Mutational analysis of a nanobody designed against FliW

The target was the flagellar assembly factor FliW from Paenibacillaceae.

Target sequence: MITMLHDVTIQLQGSILGFEAHNEYRIDVIEENDQFANLQSIEDPNISFLVTSPFSFHEQYVFELEESIKSTLQVESQEEVAVLAIVTIHEKFMESTMNLLAPIVINTKSLIGRQIVLPPDSGYKTSEPLFAPISKESGE

Starting nanobody, numbered sequentially rather than by an antibody scheme: QLQLVESGGGLVQAGGSLRLSCTASGSSKSMGWFRQGPGKEREFVAVIFVRSGSAYYVDSVKGRFTISRDNAKNTLYLQMNSLKSEDTAVYYCAAAVRRMLRFDYWGKGTRVTVSS

Folding the sequences together gives this model.
Amino acid sequence: MITMLHDVTIQLQGSILGFEAHNEYRIDVIEENDQFANLQSIEDPNISFLVTSPFSFHEQYVFELEESIKSTLQVESQEEVAVLAIVTIHEKFMESTMNLLAPIVINTKSLIGRQIVLPPDSGYKTSEPLFAPISKESGE
Amino acid sequence: QLQLVESGGGLVQAGGSLRLSCTASGSSKSMGWFRQGPGKEREFVAVIFVRSGSAYYVDSVKGRFTISRDNAKNTLYLQMNSLKSEDTAVYYCAAAVRRMLRFDYWGKGTRVTVSS
Repeated sequence: MITMLHDVTIQLQGSILGFEAHNEYRIDVIEENDQFANLQSIEDPNISFLVTSPFSFHEQYVFELEESIKSTLQVESQEEVAVLAIVTIHEKFMESTMNLLAPIVINTKSLIGRQIVLPPDSGYKTSEPLFAPISKESGE
Repeated sequence: QLQLVESGGGLVQAGGSLRLSCTASGSSKSMGWFRQGPGKEREFVAVIFVRSGSAYYVDSVKGRFTISRDNAKNTLYLQMNSLKSEDTAVYYCAAAVRRMLRFDYWGKGTRVTVSS
């Protein structure tokens, strides 16, 4: 659960694209039931990201961790892994997105994590809908 | 039945400032401001998460608008600085009570007109 990471500092090792100088982040849980949190840079108070557990919004979200990533994160079992997706709230609110192509993967025991990029053939996008579509099937 | 009442709208010249208020009759998980310009769809402006105080903004208002809340008064604010003509809209207060970001409760709106 994301709530076990509340007020915990994690090491992202400069892995967030565009923010390579920022290595340490504190997770501040915003809402336990909907699993939102703030990912706050320790090095710069002006840098933070709204994140969510992608499984709360996309039940079939799934991917494999490469063995090299498992070693880097010191992962020994899936129970140690937490997954966060960066959320973008759009001007057209129902078009708000989460980044399922580049999830943040955290080992909850070692507190080491990384933003990883999934293979392009995974079918996931950086701008996946956060909210379920209402009328797109009828819109053709 | 949560009631939301906005105030503070008016006519202001471009480059000016205006502060909107929204009084809520009860508590919520998050509160936000939306706006609807002439002939446009309603759009997101800003949200504040009540417990944490974290705030998030649409890009077009970042650095110009500040959302805040007075918990004791159940009052949401939107400080709007460096106003532009494209900020002309009816501004709506909204609240999510049961689910985060599910805005089920809305005010009637307050009109902001920015003259150039």

All structures and effects on binding were predicted by computation, not measured.

The first design combined S52K+R99K. Nanobody Ser52 had grazed FliW Ile30, and Arg99 had formed a salt bridge with FliW Asp34. The pair scored level with the starting nanobody, which remained the current lead. Lys52 only brushed the target's His6, Val29 and Ile30, and Lys99 lost the bridge, suggesting that this ion pair contributed little.

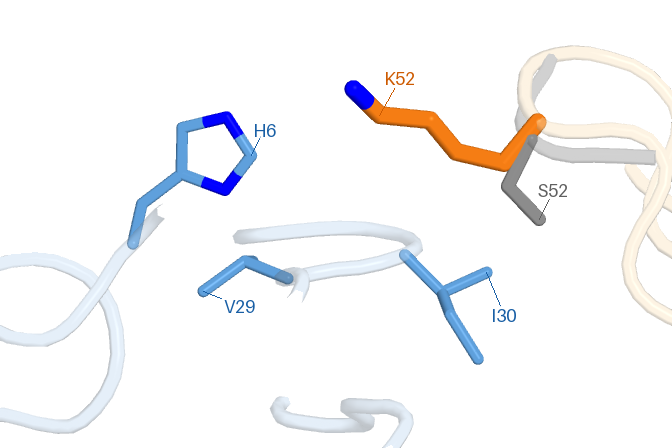
S52K, with the old side chain gray, the new one orange, and FliW His6, Val29 and Ile30 blue. Only one of the repeated predictions is pictured each time, with dashes for its possible hydrogen bonds; the discussion ignores those that don't recur across predictions.

In S54L+Y56G, the replaced serine had lightly touched FliW Asn38, while the tyrosine had hydrogen-bonded to it and rested against FliW Leu50. The calculation strongly disfavored this design. No reliable binding mode emerged; removing the aromatic ring was a plausible cause, although the mutations were not separated.

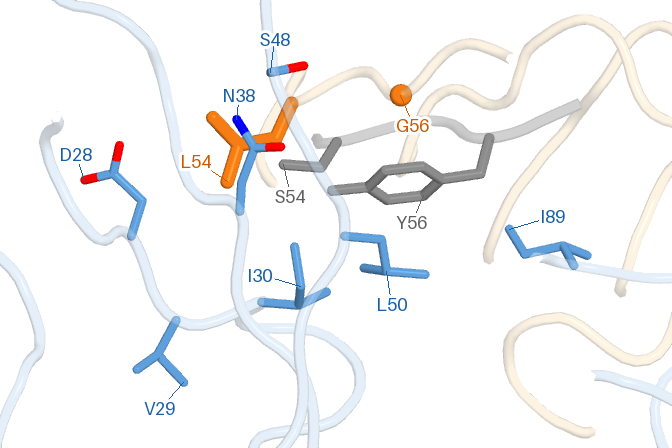
S54L+Y56G near FliW Asn38, Leu50 and Ile89.

R51W+R99N replaced one arginine that skimmed FliW Ile30 and Glu32 and another that paired with FliW Asp34. It scored far below the current lead. The nanobody could not be placed with confidence, perhaps because of the bulky indole or the loss of two positive charges beside an acidic loop.

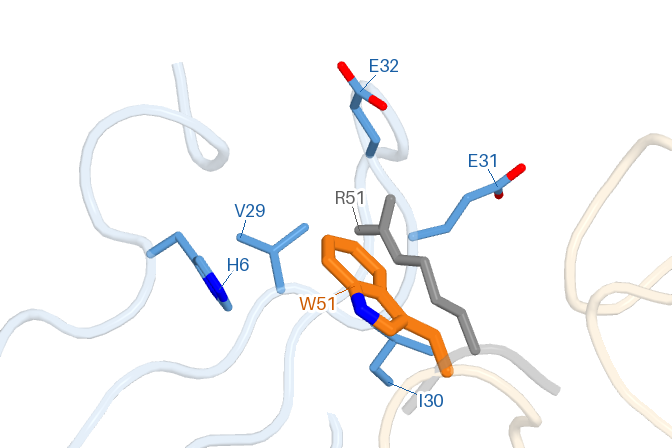
R51W near FliW Ile30, Glu31 and Glu32.

S54F+M100P changed the serine beside FliW Asn38 and a methionine that lay against FliW Ile30, Glu31, Asp34 and Phe36, with a backbone hydrogen bond to Asp34. The design outperformed the start in silico and became the current lead. In a shifted pose, Phe54 met the target's Asp28 and Asn38, and Pro100 its Asn33. Nanobody Arg51 took over from Lys29 in a salt bridge with FliW Glu31. Added aromatic surface or a stiffer loop could each have helped.

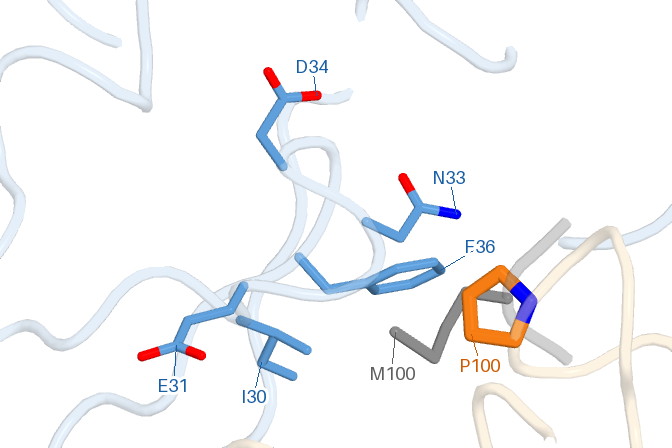
M100P near FliW Ile30, Asn33, Asp34 and Phe36.

F54I then exchanged the ring lying on FliW Asp28 and Asn38 for a branched side chain. Predicted binding was essentially unchanged, and Phe54 stayed. Ile54 retained only the Asn38 contact, implying that neither aromaticity nor reaching Asp28 was essential.

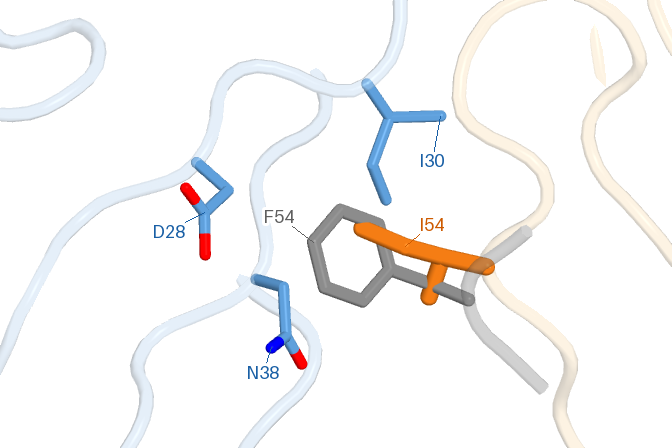
F54I near FliW Asp28, Ile30 and Asn38.

Y56H altered the tyrosine that hydrogen-bonded to FliW Asn38 and touched its Leu50 and Ile89. The modelled interaction got weaker. Histidine kept only Ile89, probably because its smaller, more polar ring could not span both hydrophobic side chains.

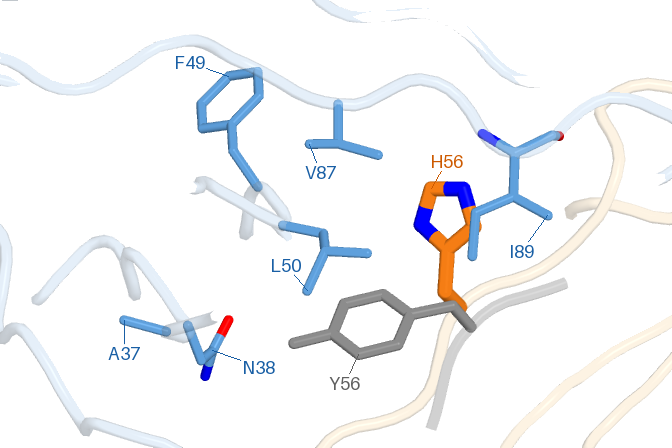
Y56H near FliW Asn38, Leu50, Val87 and Ile89.

F49L+S52T replaced a phenylalanine resting on FliW Ile30 and a serine joined to FliW Glu32 by a backbone hydrogen bond. This design greatly underperformed the current lead in silico. Without a dependable pose, contacts could not explain the result, though leucine may have filled the ring's space poorly.

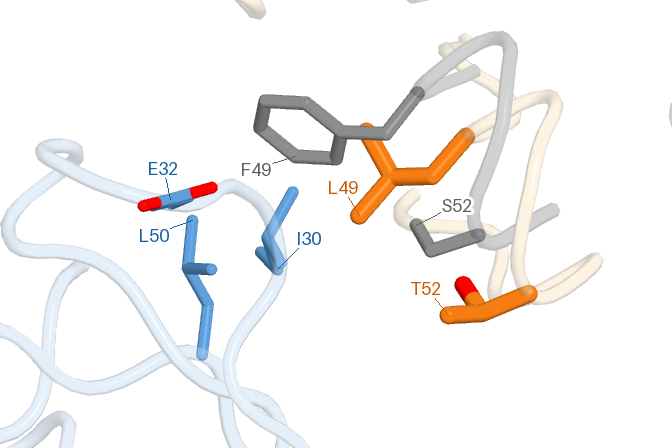
F49L+S52T near FliW Ile30, Glu32 and Leu50.

In Y56T+R99S, the tyrosine had engaged FliW Asn38, Leu50 and Ile89, whereas the arginine no longer had a stable partner. The mutations were predicted to impair binding severely. No convincing complex formed, and the likelier cause was that threonine lacked the tyrosine's reach.

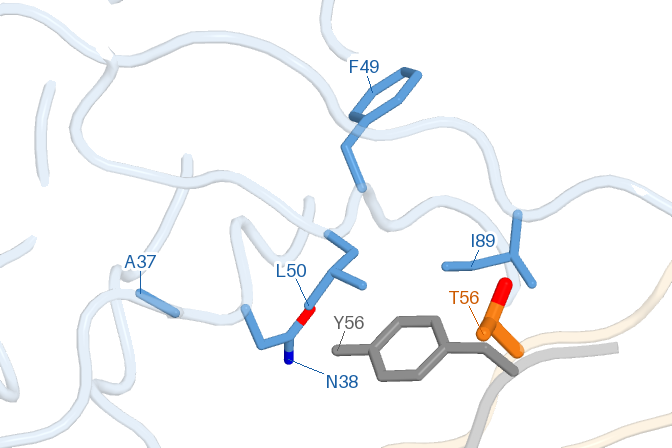
Y56T near FliW Asn38, Leu50 and Ile89.

F49R, made alone, changed the ring that contacted FliW Ile30. It scored far below the current lead. The nanobody's placement became uncertain, consistent with this position needing a large nonpolar group and with the cost of burying a charge.

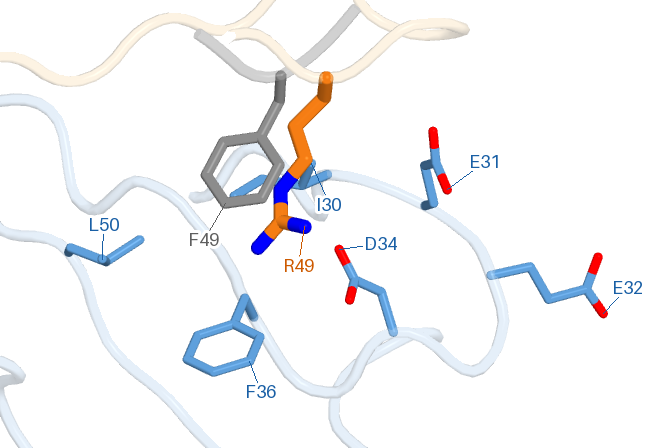
F49R near FliW Ile30, Phe36 and Leu50.

S52T+R99K altered the serine bonded to FliW Glu32 and the unpartnered arginine. The calculation favored the pair, making it the current lead. Thr52 leaned on FliW Ile30, Lys99 found no lasting contact, and nanobody Pro100 moved from the target's Asn33 to its Asp34. Threonine's extra methyl group may have suited Ile30, but neither mutation was isolated. Its acceptance here pointed to F49L as the liability in F49L+S52T.

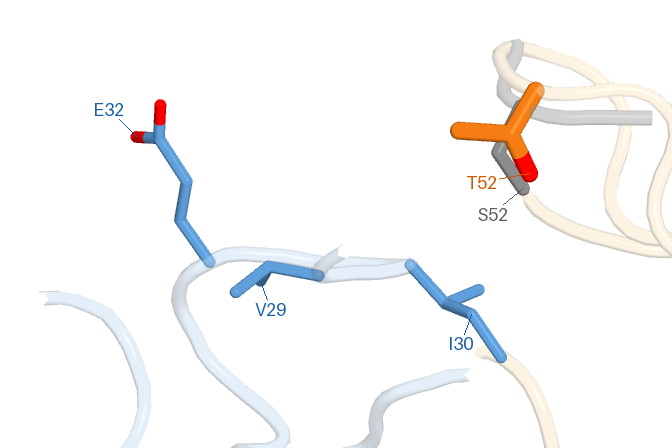
S52T near FliW Val29, Ile30 and Glu32.

K99G removed a side chain that made no persistent contact with FliW. The modelled interaction got stronger, and this design became the current lead. Gly99 merely grazed FliW Asp34, but nanobody Phe49 and Phe54 both gained contact with FliW Leu50, and Tyr56 switched its hydrogen bond from FliW Asn38 to the backbone of Ile89. Glycine's conformational freedom may have let the aromatic residues settle more closely.

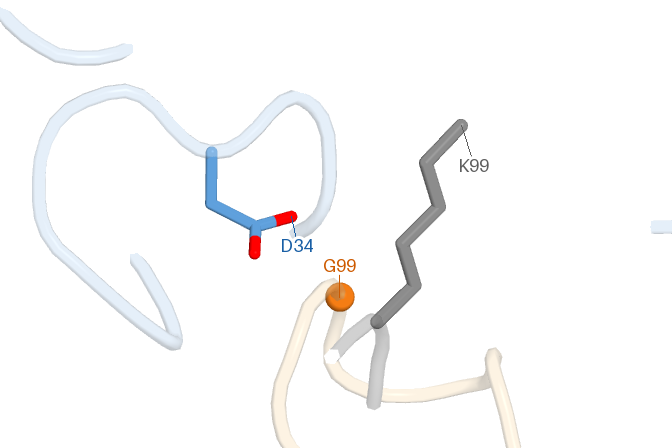
K99G near FliW Asp34.

F54P replaced the ring now lying against FliW Asn38 and Leu50. It was heavily disfavored by the calculation. Pro54 touched the target's Ile30 and Asn38, while nanobody Tyr56 lost its hold on FliW Ile89, and Arg51 its hydrogen bond to the backbone of FliW Val29. Since serine and isoleucine had been tolerated here, proline's backbone constraint was the probable cause.

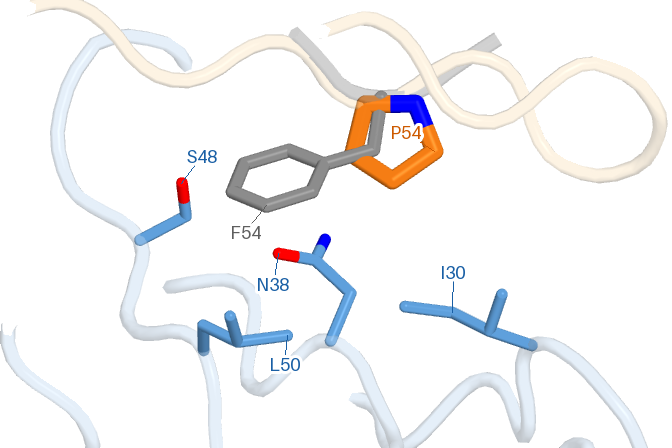
F54P near FliW Ile30, Asn38 and Leu50.

K29N+D104H changed a lysine alongside FliW Glu31 and an aspartate with no regular target partner. The design fell far below the current lead in silico. Neither new residue engaged FliW, and the nanobody shifted, losing the contacts of Phe49 and Phe54 with FliW Leu50 and the Tyr56 bond to FliW Ile89. Removing a positive charge near the acidic loop may have mattered, but D104H could not be excluded.

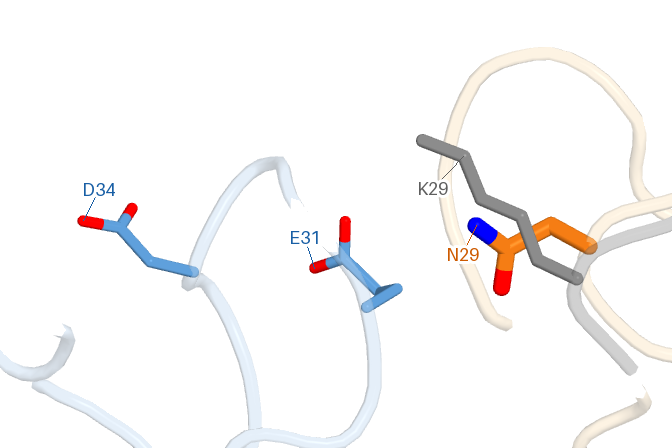
K29N near FliW Glu31 and Asp34.

S28A involved a serine that lacked sustained contact with the target. The calculation was indifferent, and the mutation was not kept. Alanine was equally unengaged, so the hydroxyl appeared dispensable.

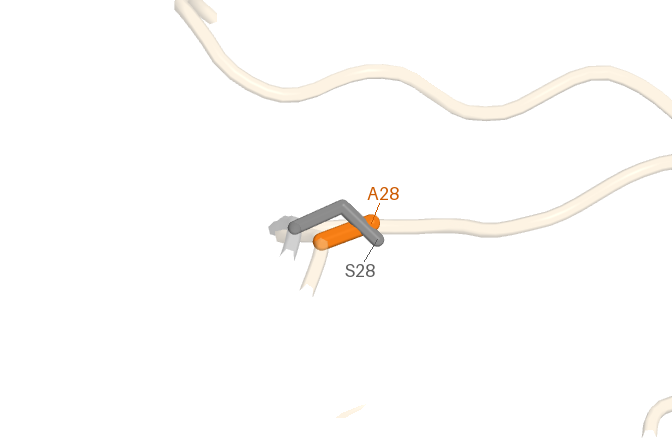
S28A, with no FliW residue close enough to be drawn.

Y56E+G99T replaced the tyrosine spanning FliW Leu50 and Ile89 and the glycine beside FliW Asp34. Predicted binding was greatly impaired. Glu56 scarcely reached the target's Ile89, and Thr99 only skimmed its Asn33. A carboxylate was presumably a poor match for the hydrophobic patch, and lost flexibility at position 99 may have added to the cost.

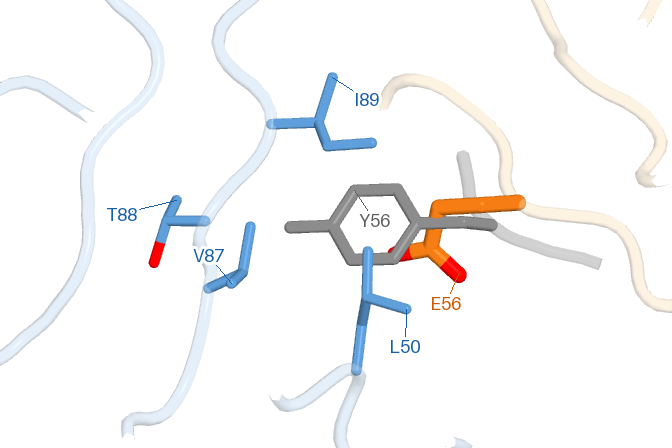
Y56E near FliW Leu50, Val87 and Ile89.

L101P changed a leucine nestled among FliW Phe36, Ile89 and Phe93. The modelled interaction became much weaker. In an altered pose, Pro101 met the target's Phe93, Met94 and Phe131, while nanobody Phe34 left FliW Phe93 and Phe49 left FliW Leu50. Proline probably both reshaped the loop and failed to fill the leucine's site.

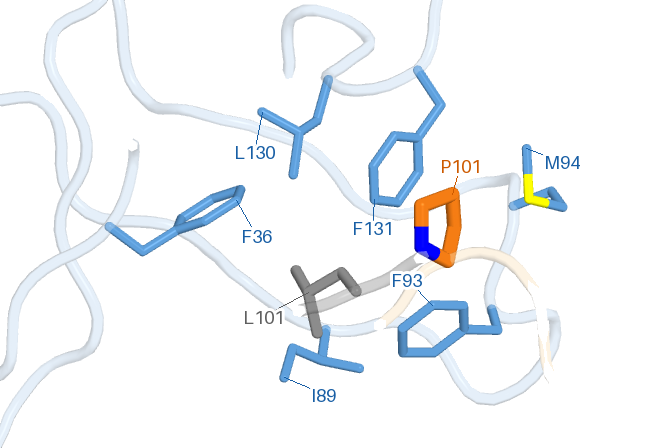
L101P near FliW Phe36, Ile89, Phe93 and Phe131.

The best design overall carried S52T+S54F+R99G+M100P. It scored far above the starting nanobody, and its interface was predicted with confidence.

Final sequence: QLQLVESGGGLVQAGGSLRLSCTASGSSKSMGWFRQGPGKEREFVAVIFVRTGFAYYVDSVKGRFTISRDNAKNTLYLQMNSLKSEDTAVYYCAAAVRGPLRFDYWGKGTRVTVSS

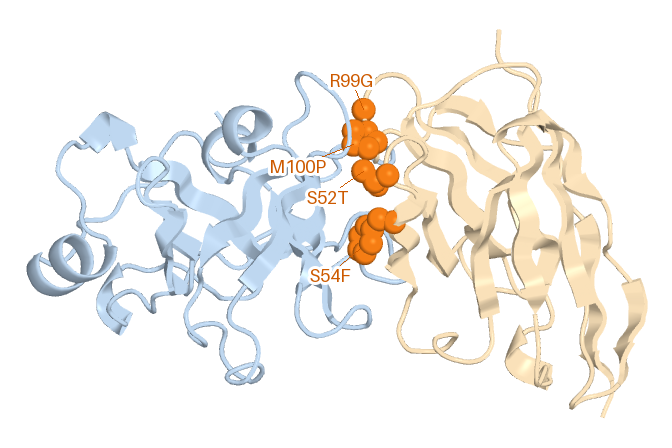
The final complex, with FliW pale blue, the nanobody pale orange and the side chains that differ from the start as orange spheres.

The predictions favored a binder that covered FliW's hydrophobic surface with large aromatic or aliphatic side chains: Phe49 on the target's Ile30 and Leu50, Tyr56 on its Leu50 and Ile89 with a hydrogen bond to the Ile89 backbone, and Leu101 among its Phe36, Ile89 and Phe93. Nanobody Phe34, Phe44 and Phe103 also gathered around FliW Phe93, although they were never varied.

Around this core, the calculation accepted phenylalanine or isoleucine at binder position 54 and preferred designs with Thr52 and a Gly99–Pro100 loop, retaining Lys29 and Arg51 beside FliW Glu31. A salt bridge to FliW Asp34 was not required. Designs that shrank or charged the rings at binder positions 49 and 56, placed proline at 54 or 101, or replaced Lys29 or Arg51 were disfavored, though several of those changes were tested only in pairs.